Student: How does a binder grip a surface where charged and greasy side chains sit side by side? The target is a bacterial DUF4258 domain-containing protein: MFVNFRIVYNFNVELEIEFKVKSKLGKLISTTRGYWKIITEIKHPTIKGKQKLVMQALVDSGIIKRSSKDRDVYLYYHKLADKFLCVVTKHENGTGFLITAYFTSRIKEGDIVWTK

The starting binder is a nanobody, numbered sequentially rather than by an antibody scheme: QVQLQESGGGLVQAGGSLRLSCAASGSTSRISSMDWDRQAPGKQRELVATISRSGRTQYADSVKGRFTISRDNAKNTVYLQMNSLKPEDTAVYYCNAAVPITLPRLRDYWGQGTQVTVSS

This is the structural model for those sequences.
Amino acid sequence: MFVNFRIVYNFNVELEIEFKVKSKLGKLISTTRGYWKIITEIKHPTIKGKQKLVMQALVDSGIIKRSSKDRDVYLYYHKLADKFLCVVTKHENGTGFLITAYFTSRIKEGDIVWTK
Amino acid sequence: QVQLQESGGGLVQAGGSLRLSCAASGSTSRISSMDWDRQAPGKQRELVATISRSGRTQYADSVKGRFTISRDNAKNTVYLQMNSLKPEDTAVYYCNAAVPITLPRLRDYWGQGTQVTVSS
């Protein structure tokens, strides 16, 4: 199902890599420009303009948890003044991809895999 | 499916140059980026250089000014020109292609790697 019909049909722009960064867990995490637009325009508009902060959370989060529902899914929590930025990824064989990112006051249940 | 074949590795003296090639075949029209990574024995794999679909490049600090990534779209081939080689550049160099499949998912395809050895 297409969330935004025009965004999906511009293949050269939509397929372009938006960012690729090595996470604190040593995984090379990436996302496309097309998917980044879906996050920032539809799923979590509060993340618009925060790409550098999302990348920083992947590199230097204080708490990283492994999802109890999907053992390949990781939640990177980056502490801010009064909230967290949570960046959610799925890891595969040394790499992975961005699932979503959002601000939250809560840390979900799950196994801690990294803490400062 | 994408298949990647690296070539161009070998033994070279410090200060020398090598050019690595990575030929991509299969379903290459949807590749979002291609990378060169390297791994020395006992170390984690390190991103060396990347080139995006639009031609944007990024380099590890340790290779800036010495290595150049480039692409020949007609041949579906990515190159890594390595100049002023140092013993610290000794590693297996891997080619990677990142391909979007079903959003948000990307799949990475890897070559088997090519050995670069830089002697003093």

Tutor: It has to cover hydrophobic groups without stranding charged ones. Its CDR1 and CDR2 loops meet the target around Leu15, Glu16, Ile17 and Lys20, while CDR3 reaches the target's Tyr35, Glu92 and Phe97. Every structure and outcome here is computed, not measured.

Student: Would serine in place of Ala98 and asparagine in place of Asp108, both in CDR3, be preferred over the start?

Tutor: Yes, predicted binding improves, making this the working design. Alanine only grazes target Lys20, whereas serine's hydroxyl hydrogen-bonds to it. Asparagine keeps aspartate's contacts with target Thr95. The new bond may explain the gain, but neither substitution is tested alone.

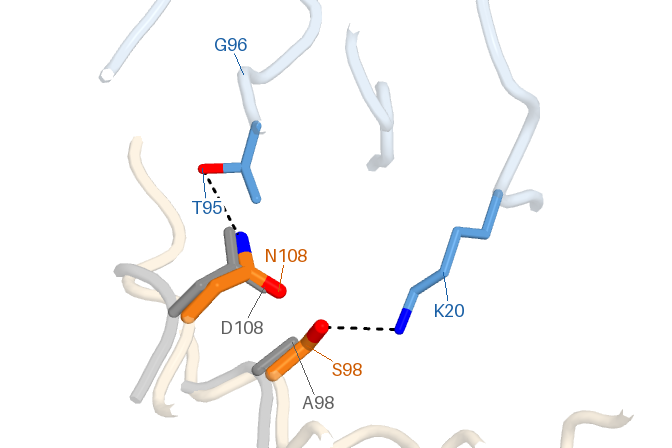
Serine at 98 and asparagine at 108 near target Lys20 and Thr95, with old side chains gray, new ones orange and target residues blue. Dashes in these pictures mark polar contacts in a single prediction; the description keeps to bonds found in a majority of the models.

Student: Do methionine in place of Leu103 and leucine in place of Asn108 weaken or strengthen the association?

Tutor: They weaken it greatly in the prediction, leaving no reliable pose. Leu103 rests against target Tyr35, and leucine at 108 cannot replace asparagine's hydrogen bond to target Thr95. Either substitution could be responsible.

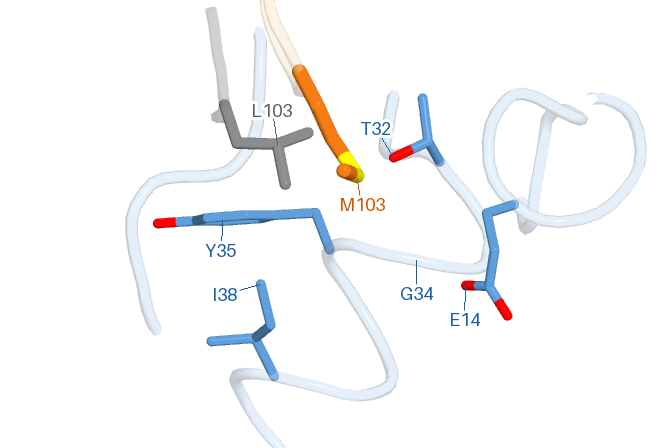
Methionine at 103 near target Gly34 and Tyr35.

Student: Is proline in place of Asp35, with leucine in place of Pro100, worth pursuing?

Tutor: No, modelled binding is far worse, with no trustworthy placement. Proline removes CDR1's salt bridge to target Lys20 and may distort the backbone. Leucine might also crowd target Leu15 and Thr32, which Pro100 touches.

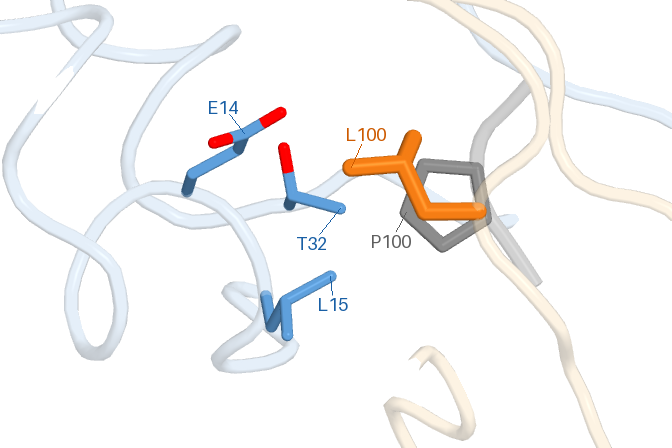
Leucine at 100 near target Leu15 and Thr32.

Student: Serine in place of Thr102: good idea or bad?

Tutor: Neither, really. Predicted binding holds steady, and Thr102 stays. Neither side chain makes lasting contact from this CDR3 position, so the lost methyl probably matters little.

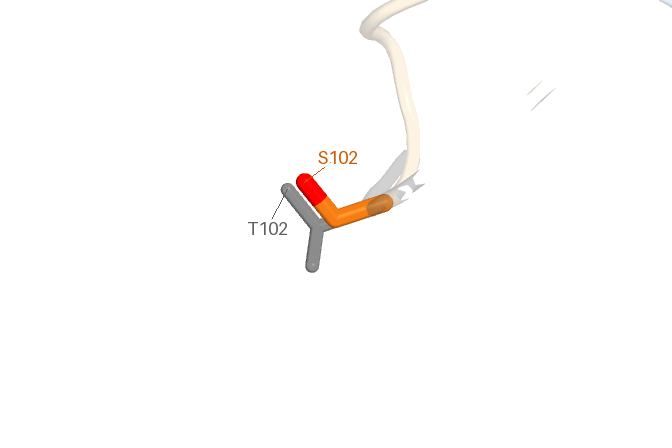
Serine at 102, with no target residue close enough to draw.

Student: I only have budget for improvements. Does lysine in place of Ser52 qualify?

Tutor: It doesn't; computed binding drops sharply. This CDR2 serine hydrogen-bonds to target Glu16. Lysine offers a complementary charge, but the mutant has no dependable pose, so contacts cannot explain the drop.

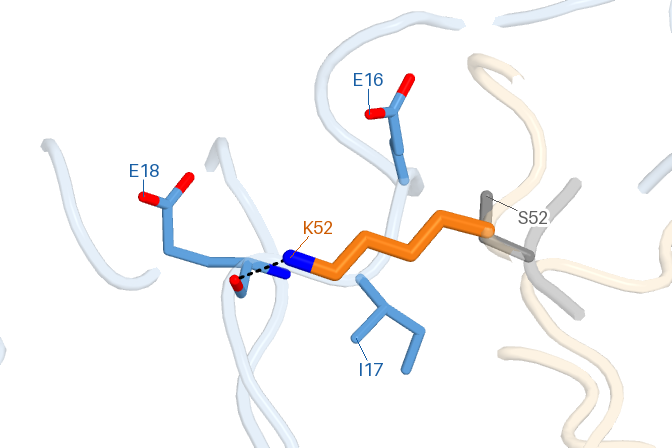
Lysine at 52 near target Glu16 and Ile17.

Student: Would asparagine in place of Ser54 be preferred?

Tutor: No, the working design is predicted to bind far better. Ser54 holds target Glu16 through both backbone and side-chain hydrogen bonds, while asparagine merely leans on it. The binder's Ser32 and Ser52 lose hydrogen bonds too, suggesting a network that needs the shorter side chain.

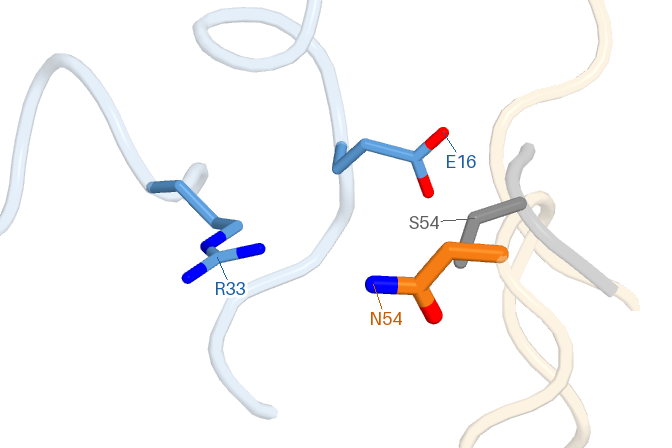
Asparagine at 54 near target Glu16 and Arg33.

Student: Does asparagine in place of Arg30 weaken or strengthen binding?

Tutor: Neither, by prediction, so arginine stays. At this CDR1 position it brushes target Phe11 and Leu15, and asparagine settles against that leucine. The charge seems dispensable.

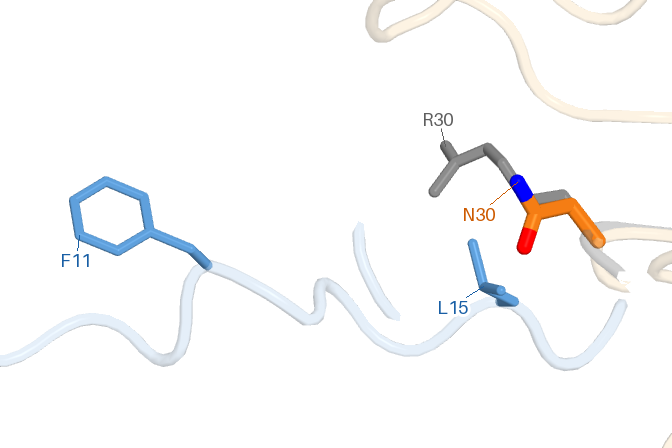
Asparagine at 30 near target Phe11 and Leu15.

Student: Is alanine in place of Pro100, with glutamine in place of Pro104, worth pursuing?

Tutor: Yes, it is expected to bind better and becomes the working design. Alanine eases away from target Leu15 and Thr32. Glutamine keeps proline's packing on target Tyr35 and Phe97 and adds a hydrogen bond to the tyrosine. The binder's Leu103 gains contact with target Glu14 and Gly34, plus a backbone hydrogen bond to target Thr32. Removing both prolines may let CDR3 settle more snugly.

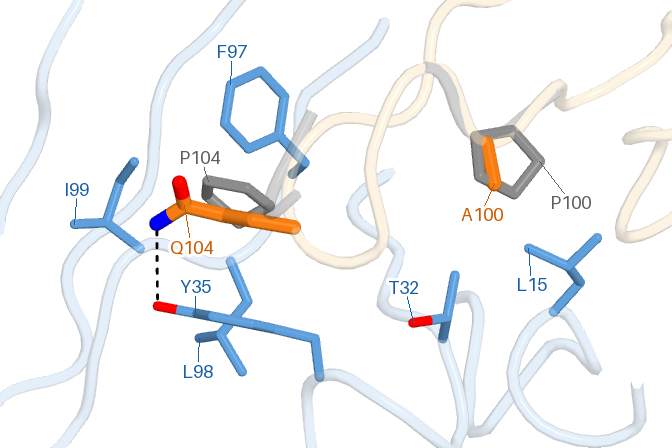
Alanine at 100 and glutamine at 104 near target Leu15, Thr32, Tyr35 and Phe97.

Student: Asparagine in place of Ser52, with serine in place of Leu106: good idea or bad?

Tutor: Bad; predicted affinity falls steeply. Asparagine keeps the hydrogen bond to target Glu16 and adds one to the backbone of target Ile17. But Leu106 covers target Thr31 and Thr32, and serine hardly reaches the surface. That lost packing may outweigh the extra bond.

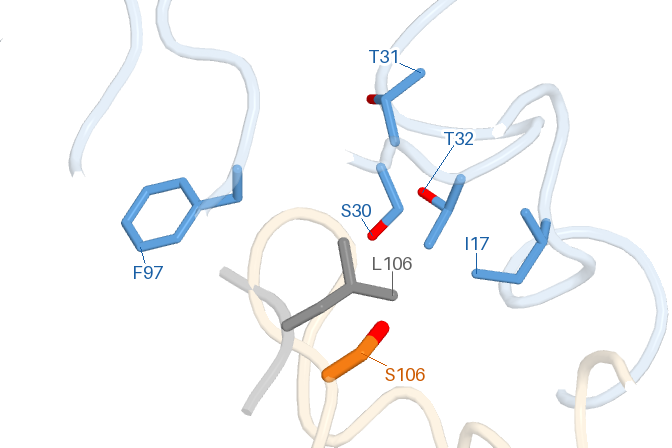
Serine at 106 near target Ser30, Thr31 and Thr32.

Student: On the present working design, does lysine in place of Ser52 earn my budget?

Tutor: It does; predicted binding rises, and lysine is carried forward. It trades serine's hydrogen bond for packing along target Glu16 and Ile17, with no salt bridge. The binder's Ser32 gains a backbone-to-backbone hydrogen bond with that isoleucine, although some contacts with target Lys20 and Lys22 disappear. This same substitution fared very poorly with prolines at 100 and 104, so its value apparently depends on CDR3.

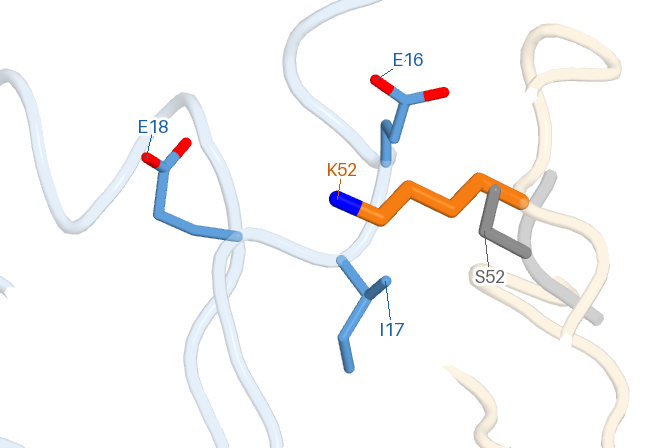
Lysine at 52 near target Glu16, Ile17 and Glu18.

Student: Would methionine in place of Ser32, with lysine in place of Leu103, be preferred?

Tutor: No, the working design is far ahead in the prediction. Methionine touches target Leu15 and Ile17 but loses serine's hydrogen bonds to their backbones. Lysine gains a salt bridge to target Glu14 while giving up contact with target Leu15. Their separate effects are unclear.

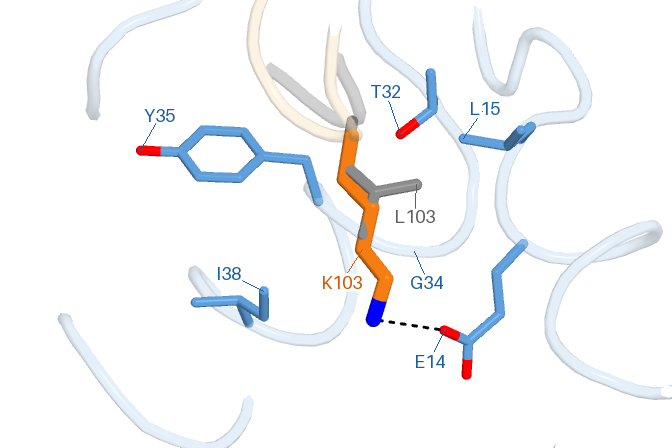
Lysine at 103 near target Glu14, Leu15 and Gly34.

Student: Does glutamate in place of Arg53, again with lysine in place of Leu103, weaken or strengthen binding?

Tutor: It weakens modelled binding severely. Arg53, in CDR2, hydrogen-bonds to the backbone of target Asn12 and lies across target Leu15 and Glu16. Glutamate touches target Phe11 instead and brings negative charge near Glu16, probably causing repulsion. Lysine's salt bridge forms again without rescuing the mutant.

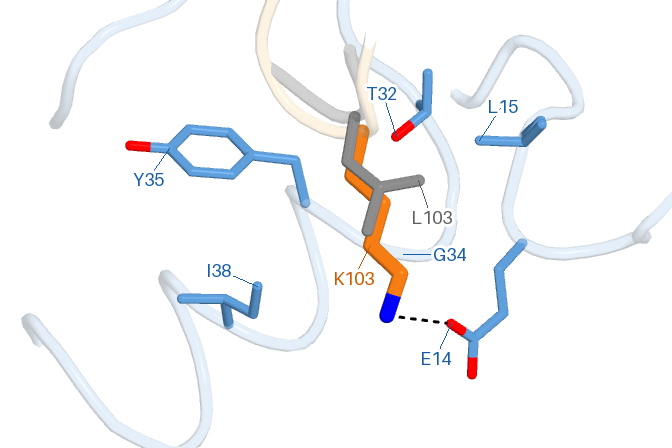
Lysine at 103 near target Glu14, Thr32 and Gly34.

Student: Is histidine in place of Arg53 worth pursuing?

Tutor: No, predicted binding is worse. Histidine also settles on target Phe11 and loses arginine's contacts, and the binder's Ser32 loses its bond to target Ile17. With no like-charge clash here, arginine's reach and hydrogen bonding seem valuable in themselves.

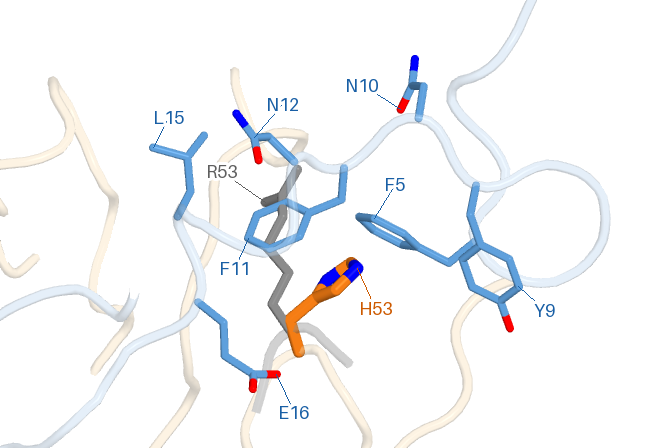
Histidine at 53 near target Phe11, Asn12, Leu15 and Glu16.

Student: Tyrosine in place of Ser32: good idea or bad?

Tutor: Bad; computed binding collapses, and no convincing pose emerges. Serine sits close against the backbone of target Leu15 and Ile17, where a ring probably cannot fit.

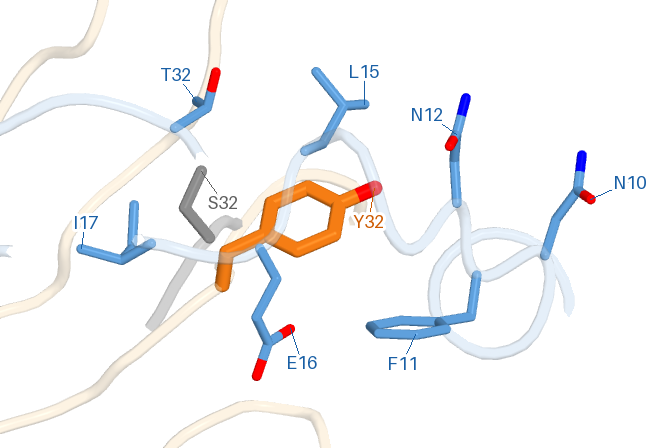
Tyrosine at 32 near target Leu15, Glu16 and Ile17.

Student: Does tryptophan in place of Asp35, with serine in place of Gln104, qualify for my budget?

Tutor: It doesn't; predicted binding goes far down. Tryptophan gives up the salt bridge to target Lys20 and finds no stable contact. Serine still touches target Tyr35 but loses the hydrogen bond to it and the packing on target Phe97. Both losses plausibly contribute.

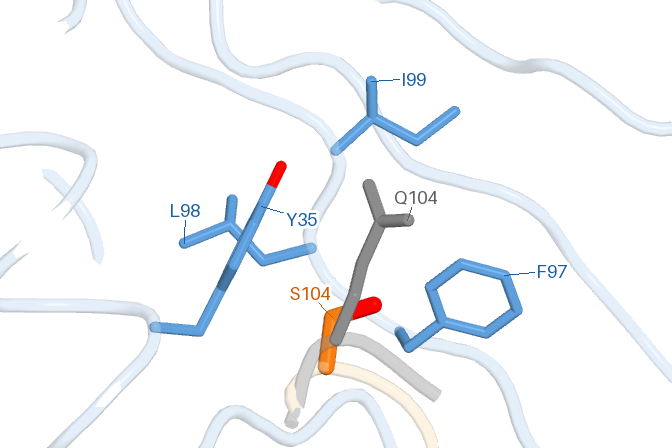
Serine at 104 near target Tyr35 and Phe97.

Student: Would arginine in place of Lys52, with phenylalanine in place of Arg105, be preferred?

Tutor: No, the working design is expected to bind better. Arginine keeps lysine's packing and hydrogen-bonds to the backbone of target Glu18, but the binder's Ser32 loses its bond to target Ile17. Phenylalanine retains contact with target Phe97 while sacrificing the salt bridge to target Glu92. Either loss could matter.

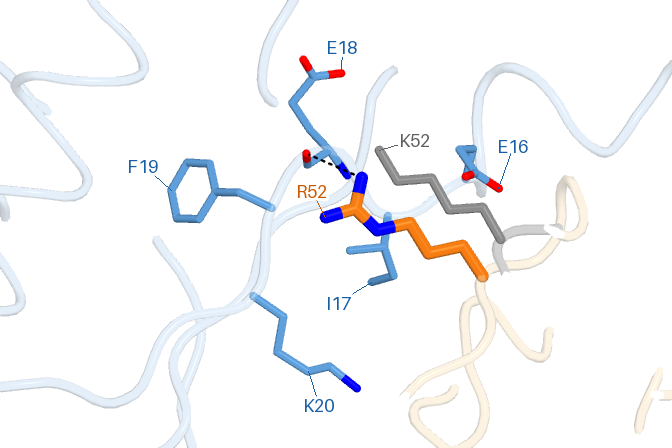
Arginine at 52 near target Glu16, Ile17 and Glu18.

Student: Does tryptophan in place of Ser32 weaken or strengthen the association?

Tutor: It weakens it drastically in the model, with no credible pose. Like tyrosine, it is probably too bulky to let CDR1 reach the target's backbone.

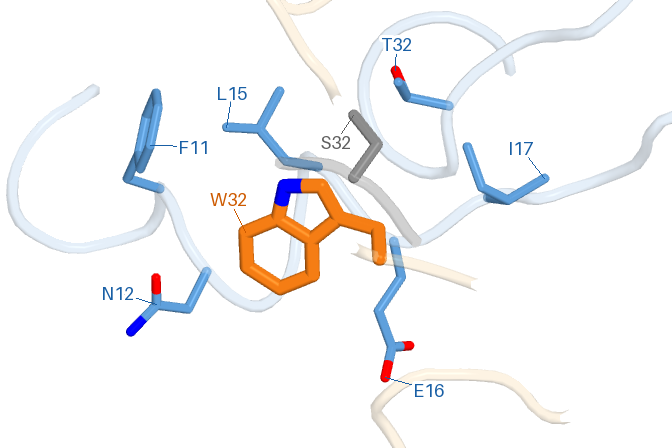
Tryptophan at 32 near target Leu15, Glu16 and Ile17.

Student: Is threonine in place of Ser33, with proline in place of Leu106, worth pursuing?

Tutor: No, predicted binding is much worse. Threonine keeps serine's contact with target Ile17. Proline keeps target Ser30 and Thr32 but swaps Thr31 for Ile17. The whole binder shifts, and its Ser32 loses hold of that isoleucine. Either added branching or a stiffened loop could be the cause.

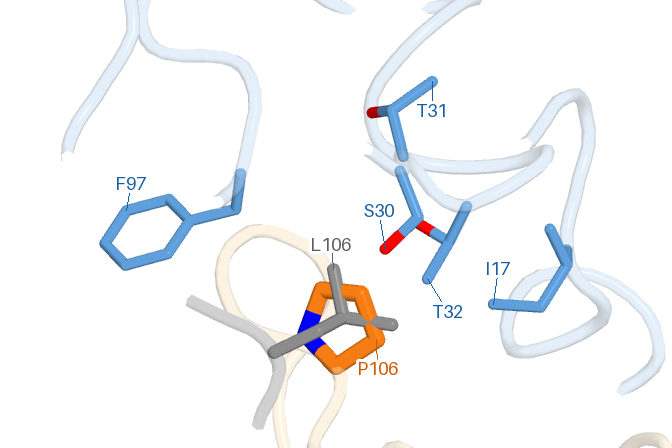
Proline at 106 near target Ile17, Ser30, Thr31 and Thr32.

Student: Arginine in place of Ser32: good idea or bad?

Tutor: Bad; modelled affinity plunges. Arginine lies against target Leu15 and Ile17 but makes neither of serine's hydrogen bonds. Even a flexible, polar side chain appears too large here.

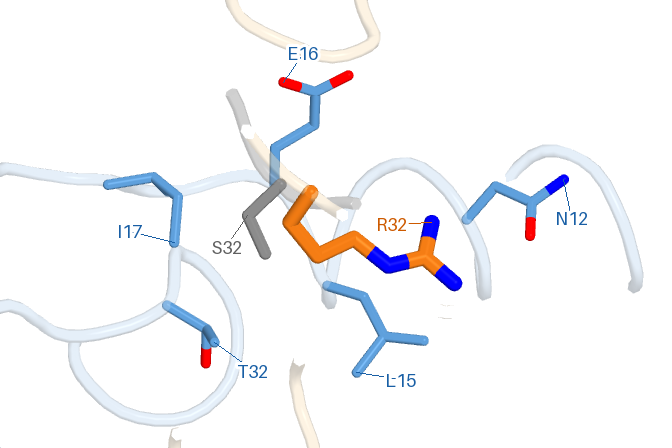
Arginine at 32 near target Leu15, Glu16 and Ile17.

Student: Which design comes out best overall?

Tutor: The one carrying Lys52, Ser98, Ala100, Gln104 and Asn108. It has a confidently modelled interface and is predicted to bind far better than the start: QVQLQESGGGLVQAGGSLRLSCAASGSTSRISSMDWDRQAPGKQRELVATIKRSGRTQYADSVKGRFTISRDNAKNTVYLQMNSLKPEDTAVYYCNASVAITLQRLRNYWGQGTQVTVSS

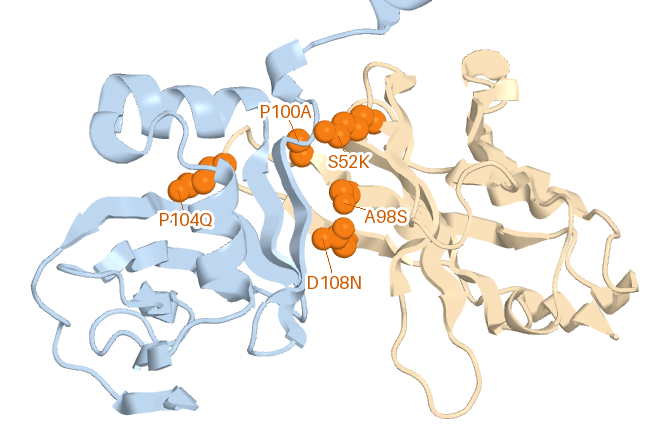
The final complex, with the target pale blue, the binder pale orange and side chains that differ from the start as orange spheres.

Student: So what does this target want?

Tutor: Along the target's Leu15 to Ile17, the predictions favor small serines at binder positions 32 and 54 for close hydrogen bonds, and a long arginine at 53. Lysine suits 52, but only in the background lacking prolines at 100 and 104. Target Lys20 is met by the binder's Asp35, Asn96 and Ser98.

In CDR3, the favored design has leucines at 103 and 106 around target Thr32, a small alanine at 100, glutamine at 104 against target Tyr35 and Phe97, and arginines at 105 and 107 pairing with target Glu92. Much of that evidence comes from paired substitutions, so individual credit is uncertain.

The predictions argue against bulk at 32, asparagine at 54 and replacing Arg53, and more tentatively against giving up the salt bridges or those leucines. An extra contact is no guarantee of improvement when existing ones are lost.